Biochemist: The target is a helix-hairpin-helix domain-containing protein from an Ignavibacteria bacterium.

Target sequence: MAASEDSLKSLKVIPAEDTNTELVFEVIDINTASKEQLTGLPGVGESTAEKIISYRNNNKFRKAEDIMNVKGIGKKKFGKMKNFIKTE

Starting antibody Fv, numbered sequentially along each chain: VH: EVQLQQSGTVLARPGTSVKMSCKASGYTSTSHYMHWVKQRPGQGLEWIGSINPGSGKANYKQKFKGKAKLTAVTSASTAYMEVNSLTNEDSAVYYCTRAYLGPILAYWGQGTLVTVSA VL: DIQMTQTTSSLSASLGDRVTIGCRASQDINDLVNWYQQKPDGAVRLLIYYDDKLQSGVPSRFSGSGSGTHFSLTISNLEQEDIGTYFCHQVMQELWTFGSGTKLEIK

Here is the predicted structure of the unmutated complex.
């Protein structure tokens, strides 16, 4: 169920802050990610990935929390994925 | 297909340094972090840190700050780890690994064995 | 740091058995746990990610389950090629930690 390598090449690292918390991995842009990339998110299978894509065709995600506007993605699923997604 | 090819076995003396390599192929090396993992003989896996090959910025687990140095050469699609001031505690197999997405470590090098002995 | 505990350091089973390997997190990790297999020659591969998602190319006899702080990897119908050491890996926090491993041997 992993996405293809070509669909992931645009991912970027969120820069570290002057805090004790650092990101050590790349995140994906939910407005541009392929279906394969989306299924790599926690709580997102094929059906949910299709719903994300359908939603964004008509509604740009302006902030990460907007993914909860997609049917089937509530607070629990968002809590699992929030550190792995971005909107730009 | 993604492949990570690591440099060969190192026999080293205490107090010296070792620099090992991880050559990436099958993808654009600047598109993903490279992670490094340590395994002492008969022990489990321990994350050392990661490097963004594009920016050269590295992040380390606290115990490895100053002990390990991660670098990358993008033109060669190769990441490096240098371990300094070697002691017996540094004798281990060291793996490089790349995520498929986020923290999903789907691709692993074959490991580099480092043996430190007097 | 989040500690990942694999209490069983080794176990022996017979071909065809169902084997369950456990892993406990020191705090709730939102099911953000991955499982890896290390073959006797040292080769490491990902088996399961995010608790219950099967990695591409991994046989369906491998499955993951759990929630909260208790997680398990199950191997149904054990085969000779399944000999190796199995590690859980928490990916909730960026300072990732692995369990100490469970070595699986065939009787």

Structural biologist: All the structures and outcomes here are computed predictions, untested by experiment.

Biochemist: Heavy-chain S50 hydrogen-bonds to the backbone of target V24. If the starting design acquires S50E, which way would binding move?

Structural biologist: Downward, the predictions say, so the start remains our working design. The variant has no reliable pose. Glutamate may be too long for a spot where serine reaches the backbone.

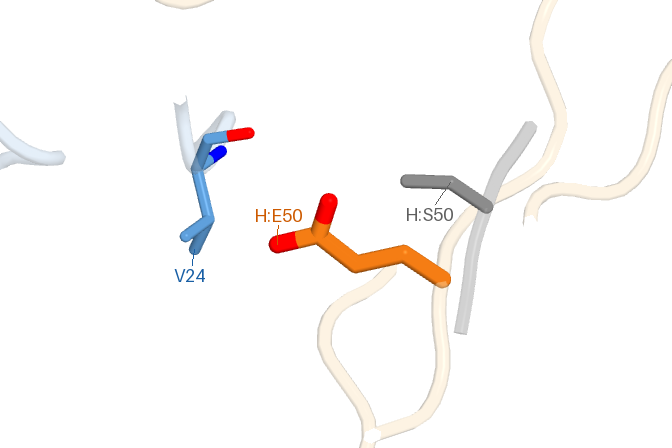
Heavy-chain S50E beside target V24, with the old side chain gray, the new one orange and target residues blue. Throughout, dashed lines are the polar contacts of just the one model drawn; only those that persist from model to model count as bonds in the text.

Biochemist: Light-chain K53 hydrogen-bonds to the backbone of target T39, L41 and V44. Would you expect K53L to destabilise the complex?

Structural biologist: Yes, it is predicted to, so K53 stays. The pose shifts and leucine finds no lasting contact, probably because it cannot donate hydrogen bonds to backbone carbonyls.

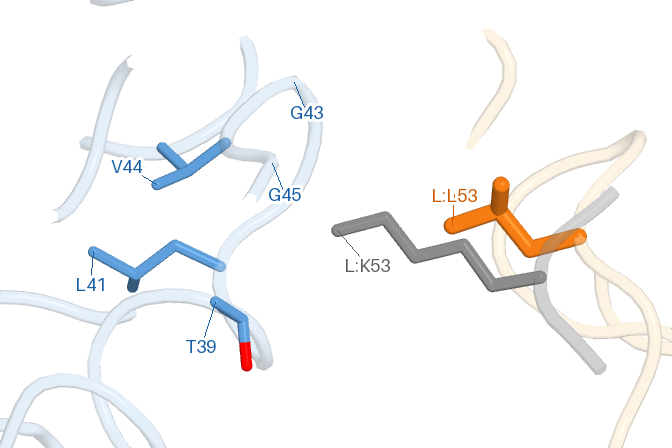
Light-chain K53L with target T39, L41 and V44.

Biochemist: Heavy-chain Y33 rests on target V24 and F25, while heavy-chain R98 makes no consistent target contact. Are Y33D and R98T together likely to make the antibody stickier?

Structural biologist: No, less sticky in the model, and neither is kept. The pose becomes uncertain. Aspartate seems a poor partner for hydrophobic residues, but losing R98 could also disturb CDR-H3.

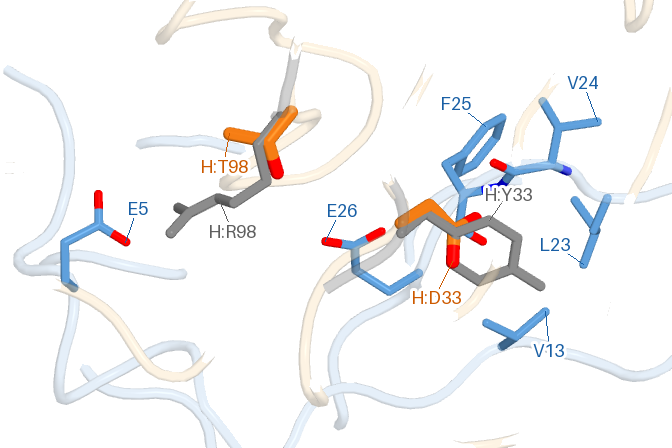
Heavy-chain Y33D and R98T overlaid on the earlier pose, near target V24, F25 and E26.

Biochemist: Heavy-chain Y100 hydrogen-bonds to the backbone of target E36. Could Y100L weaken the interaction?

Structural biologist: Unlikely; predicted binding stays similar, and we keep Y100. Leucine has no stable contact, but the pose shifts: heavy-chain Y33 and K57 reach target E22, and Y33 also meets target L23. Those gains may offset the loss.

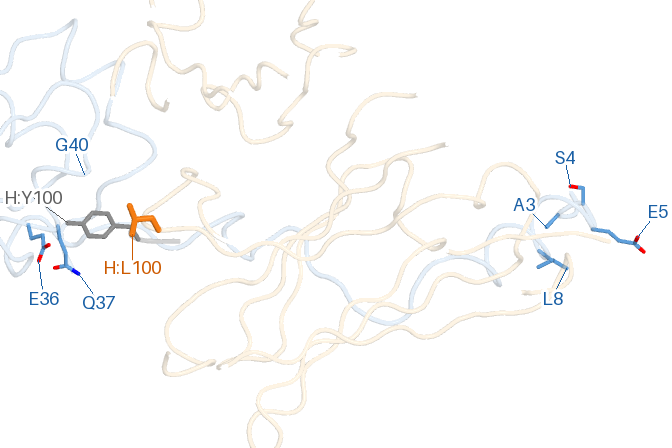
Heavy-chain Y100L with target E36, Q37 and G40.

Biochemist: Heavy-chain L101 lies against target I28, Q37 and G40, and heavy-chain P103 against target F84. Do L101I and P103T improve complementarity?

Structural biologist: No, predicted binding worsens sharply, and both are dropped. No dependable pose emerges. Losing proline may loosen CDR-H3, though the two effects cannot be separated.

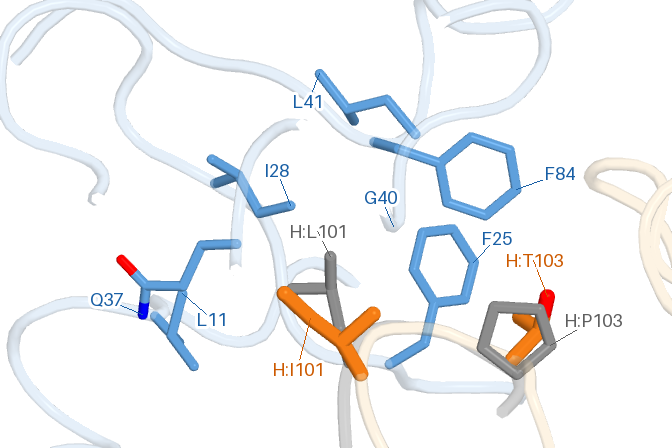
Heavy-chain L101I and P103T with target I28, Q37, G40 and F84.

Biochemist: Take heavy-chain L101 again, along with light-chain W96, which contacts target V24 and F25. Where does a variant with L101V and W96T stand against the working design?

Structural biologist: Far ahead in predicted binding, so it becomes the working design. The valine keeps target Q37 and G40, and the threonine keeps F25. As the pose shifts, heavy-chain Y33 gains a hydrogen bond to target E22, heavy-chain K57 meets E22, and heavy-chain H35 meets F25. Light-chain K53 loses its bonds to target L41 and V44. Smaller side chains may let the target settle differently, but neither change can be credited alone.

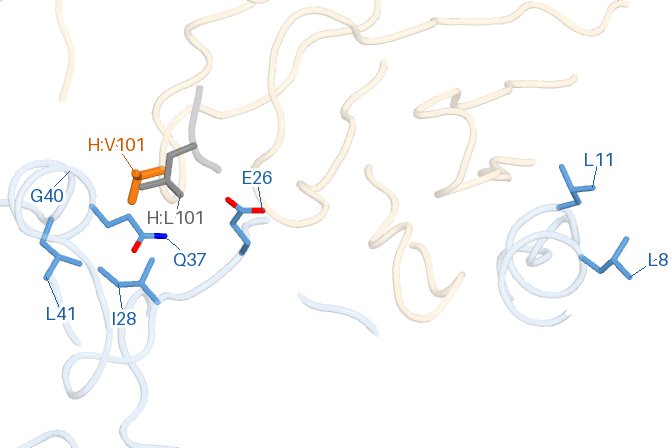
Heavy-chain L101V with target I28, Q37 and G40.

Biochemist: Light-chain E94 only grazes target V24. With E94S, which direction would binding move?

Structural biologist: Downward in the predictions, so E94 stays. Serine sits more closely on V24 and the pose shifts. Heavy-chain K57 forms a salt bridge with target E22, while heavy-chain N59 moves its backbone bond from target E22 to L23. These contacts don't readily explain the decline.

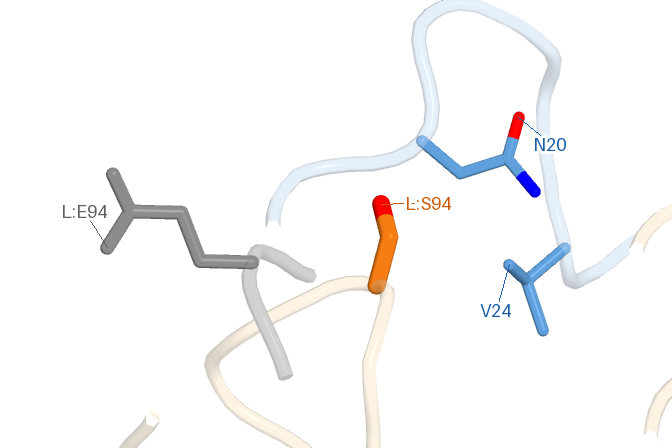
Light-chain E94S with target N20 and V24.

Biochemist: Light-chain Q93 touches target L23, F25, N83 and F84, and hydrogen-bonds to the backbone of V24, F25 and N83. Would Q93M destabilise the complex?

Structural biologist: No, predicted stability is about the same, and Q93 is retained. Methionine holds no steady target contact, so the contacts leave this tolerance unexplained.

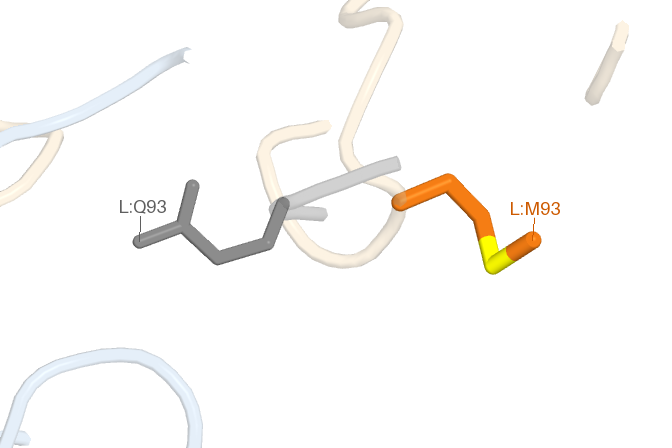
Light-chain Q93M, with the earlier binder overlaid on the new pose and no target residue near enough to draw.

Biochemist: Light-chain T96 sits against target F25. Is T96L likely to make the antibody stickier?

Structural biologist: No, it is predicted to be less sticky, so threonine stays. Leucine loses F25 and only brushes target V24. A compact side chain seems to fit here better than a larger hydrophobic one.

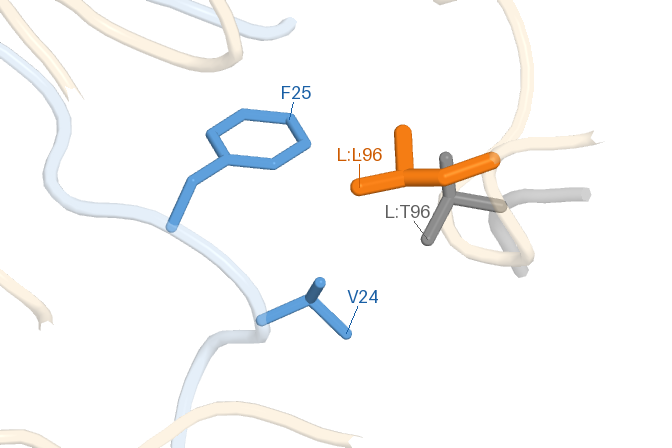
Light-chain T96L with target V24 and F25.

Biochemist: Light-chain N30 makes glancing contact with target G79 and K80. Could N30L weaken the interaction?

Structural biologist: Unlikely; it is predicted to strengthen it, and N30L joins the working design. Leucine skims the same two residues, so the contacts offer no clear reason.

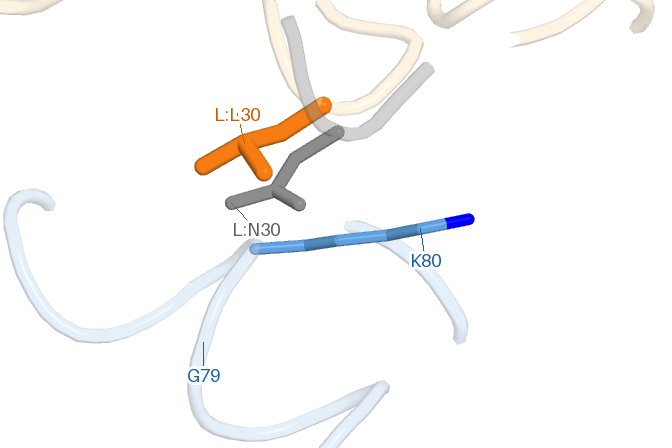
Light-chain N30L with target G79 and K80.

Biochemist: Heavy-chain Y33 now spans target E22 through E26, hydrogen-bonding to E22 and, through a backbone interaction, to E26. Heavy-chain A99 just reaches E26. Do Y33A and A99K improve complementarity?

Structural biologist: No, modelled binding is much worse, and neither is kept. Alanine touches only E26, with which lysine forms a salt bridge. The pose shifts, adding hydrogen bonds from heavy-chain H35 to E26 and heavy-chain Y100 to target E36. But H35 loses target V24 and F25, and heavy-chain W47 loses V24. The polar gains apparently cannot replace that hydrophobic packing.

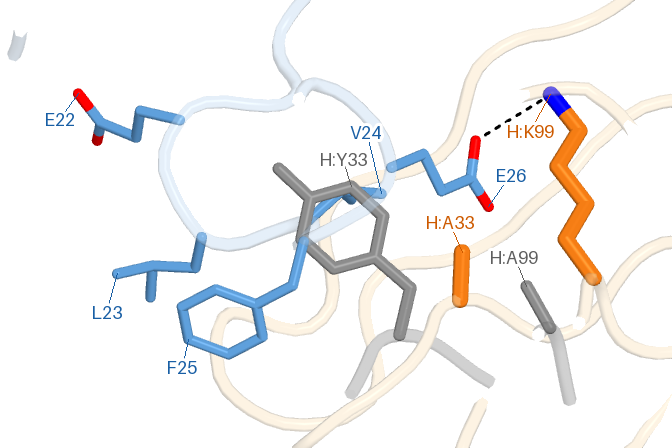
Heavy-chain Y33A and A99K with target E22 through E26.

Biochemist: From that same heavy-chain Y33, and light-chain E94 at the edge of target V24, where does Y33F with E94S stand?

Structural biologist: Behind the working design in the predictions, so both are dropped. Phenylalanine covers target L23 through E26 but loses E22 and both hydrogen bonds, while serine hardly meets V24. Light-chain L32 also loses target F84, and light-chain V91 loses F25. Either change could contribute.

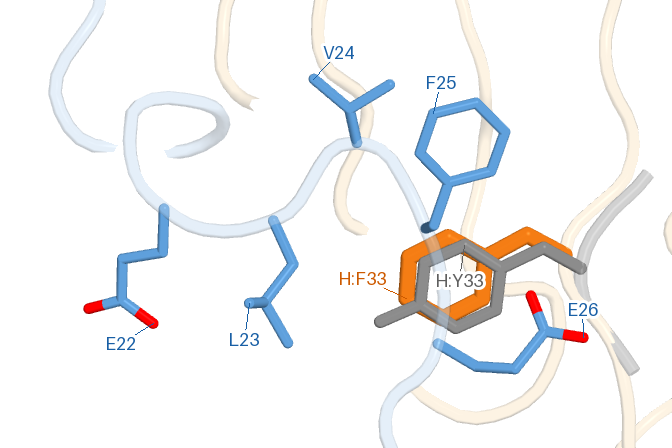
Heavy-chain Y33F with target E22 through E26.

Biochemist: And if the working design acquires heavy-chain Y33F alone, which way would binding move?

Structural biologist: Downward, by prediction, so tyrosine stays. The ring still spans target E22 through E26 and the backbone bond survives, but the hydrogen bond to E22 disappears. Heavy-chain H32 gains a bond to E26, while light-chain L32 and V91 lose the same contacts as before. This suggests the tyrosine hydroxyl matters as well as the ring.

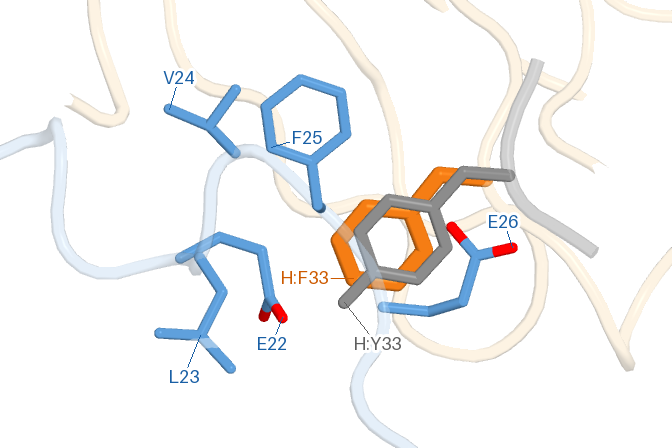
Heavy-chain Y33F alone, beside target E22 through E26.

Biochemist: Heavy-chain N59 bonds to the backbone of target E22 and touches L23. Light-chain Y50 bonds to the backbone of target G40 and lies against L41 and P42. Would N59G with Y50R destabilise the complex?

Structural biologist: Yes, severely in the model, and both are discarded. The variant cannot be placed with confidence. Disturbing two separate backbone anchors may be too much, though their shares are unknown.

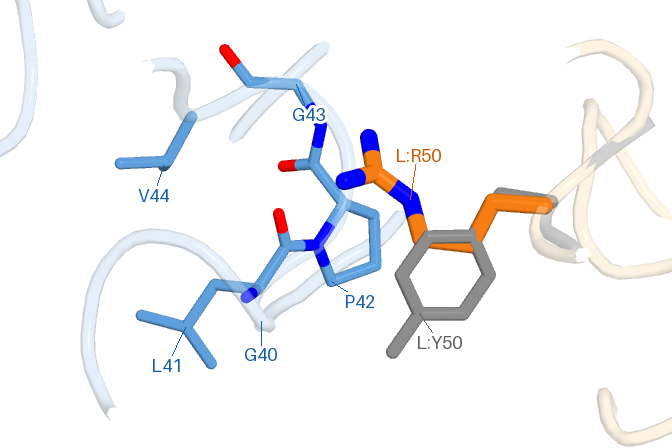
Light-chain Y50R overlaid on the earlier pose, near target G40, L41 and P42.

Biochemist: Given those contacts of light-chain Y50, is Y50F likely to make the antibody stickier?

Structural biologist: No, predicted binding weakens, so Y50 stays. Phenylalanine still covers target L41 and P42, and heavy-chain V101 picks up target I28. The missing hydroxyl bond to target G40 is the likely cost.

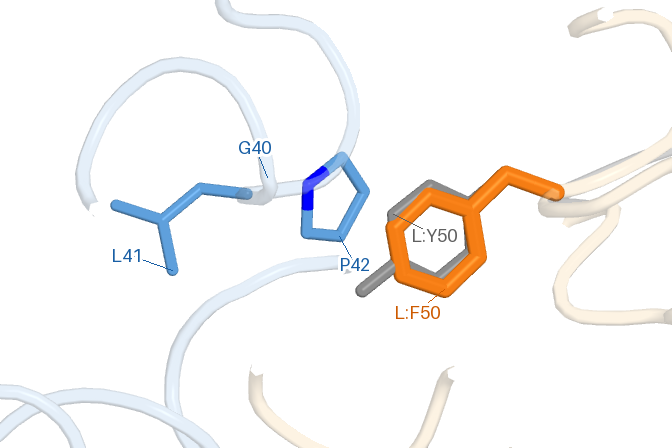
Light-chain Y50F with target G40, L41 and P42.

Biochemist: Heavy-chain P103 contacts target F25 and F84, and light-chain L32 contacts target P42 and F84. Could P103D with L32F weaken the interaction?

Structural biologist: Yes, greatly, according to the predictions, and neither is kept. There is no trustworthy pose. Aspartate would put charge against aromatic rings, and phenylalanine might crowd the same patch.

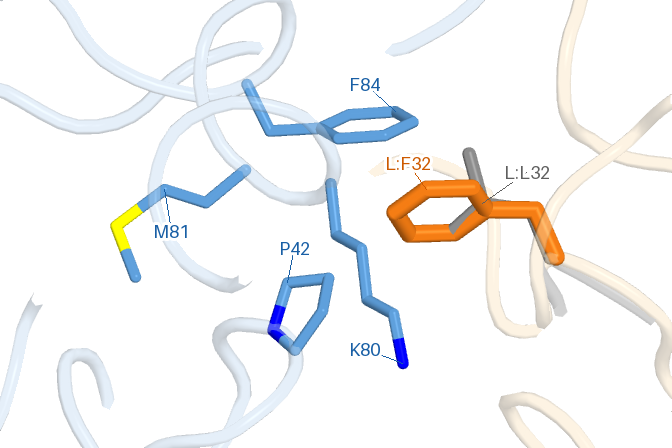
Light-chain L32F overlaid on the earlier pose, near target P42, K80 and F84.

Biochemist: Light-chain E94 still only brushes target V24. With light-chain N30L in place, does E94S alone improve complementarity?

Structural biologist: No, predicted binding worsens, so E94 stays. Serine packs against V24, but heavy-chain Y33 loses its backbone bond with target E26, light-chain L32 loses target F84, and light-chain V91 loses F25. Glutamate may help indirectly, by supporting the surrounding arrangement.

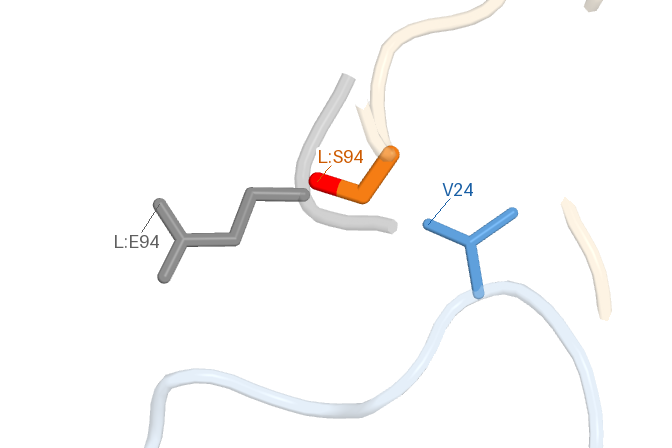
Light-chain E94S with target V24.

Biochemist: Which design comes out best overall?

Structural biologist: The one with heavy-chain L101V and light-chain W96T and N30L. It is predicted to bind far better than the start, with a confidently modelled interface.

Final sequence: VH: EVQLQQSGTVLARPGTSVKMSCKASGYTSTSHYMHWVKQRPGQGLEWIGSINPGSGKANYKQKFKGKAKLTAVTSASTAYMEVNSLTNEDSAVYYCTRAYVGPILAYWGQGTLVTVSA VL: DIQMTQTTSSLSASLGDRVTIGCRASQDILDLVNWYQQKPDGAVRLLIYYDDKLQSGVPSRFSGSGSGTHFSLTISNLEQEDIGTYFCHQVMQELTTFGSGTKLEIK

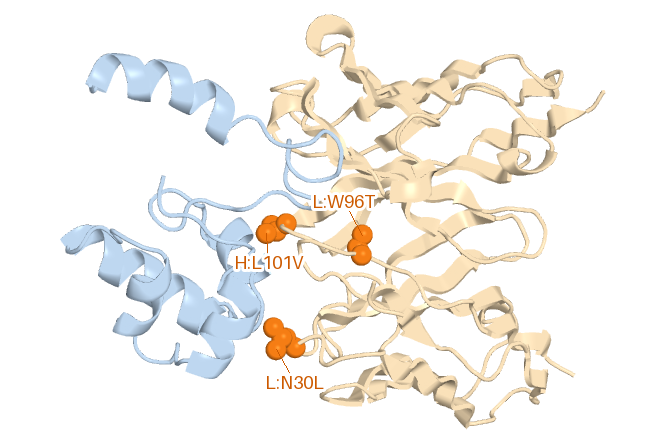
The final complex, with the target pale blue, the binder pale orange and side chains that differ from the start as orange spheres.

Biochemist: What does this target want from a binder?

Structural biologist: The predictions favor a close fit along target E22 through E26. Heavy-chain Y33 supplies a ring and a hydroxyl there, heavy-chain H35 and W47 pack against V24, and the small polar heavy-chain S50 and N59 reach the backbone. Target F25 and F84 appear to suit compact, uncharged neighbours: heavy-chain P103 and light-chain L32, V91 and T96. Around target G40 through P42, the favored arrangement has tyrosine at light-chain 50, with heavy-chain V101 and I104 alongside. Light-chain D31 adds a salt bridge to target K80.

The predictions also favor light-chain L30 and E94 despite their slight contacts, whereas heavy-chain Y100 and light-chain Q93 each tolerate the replacement tried. They argue against removing the hydroxyl from heavy-chain Y33 or light-chain Y50, putting glutamate at heavy-chain 50 or leucine at light-chain 96, and, in the starting pose, losing light-chain K53. On the less certain evidence of paired changes, avoid replacing heavy-chain P103, bringing acidic side chains against the hydrophobic patches, or trading that packing for a salt bridge.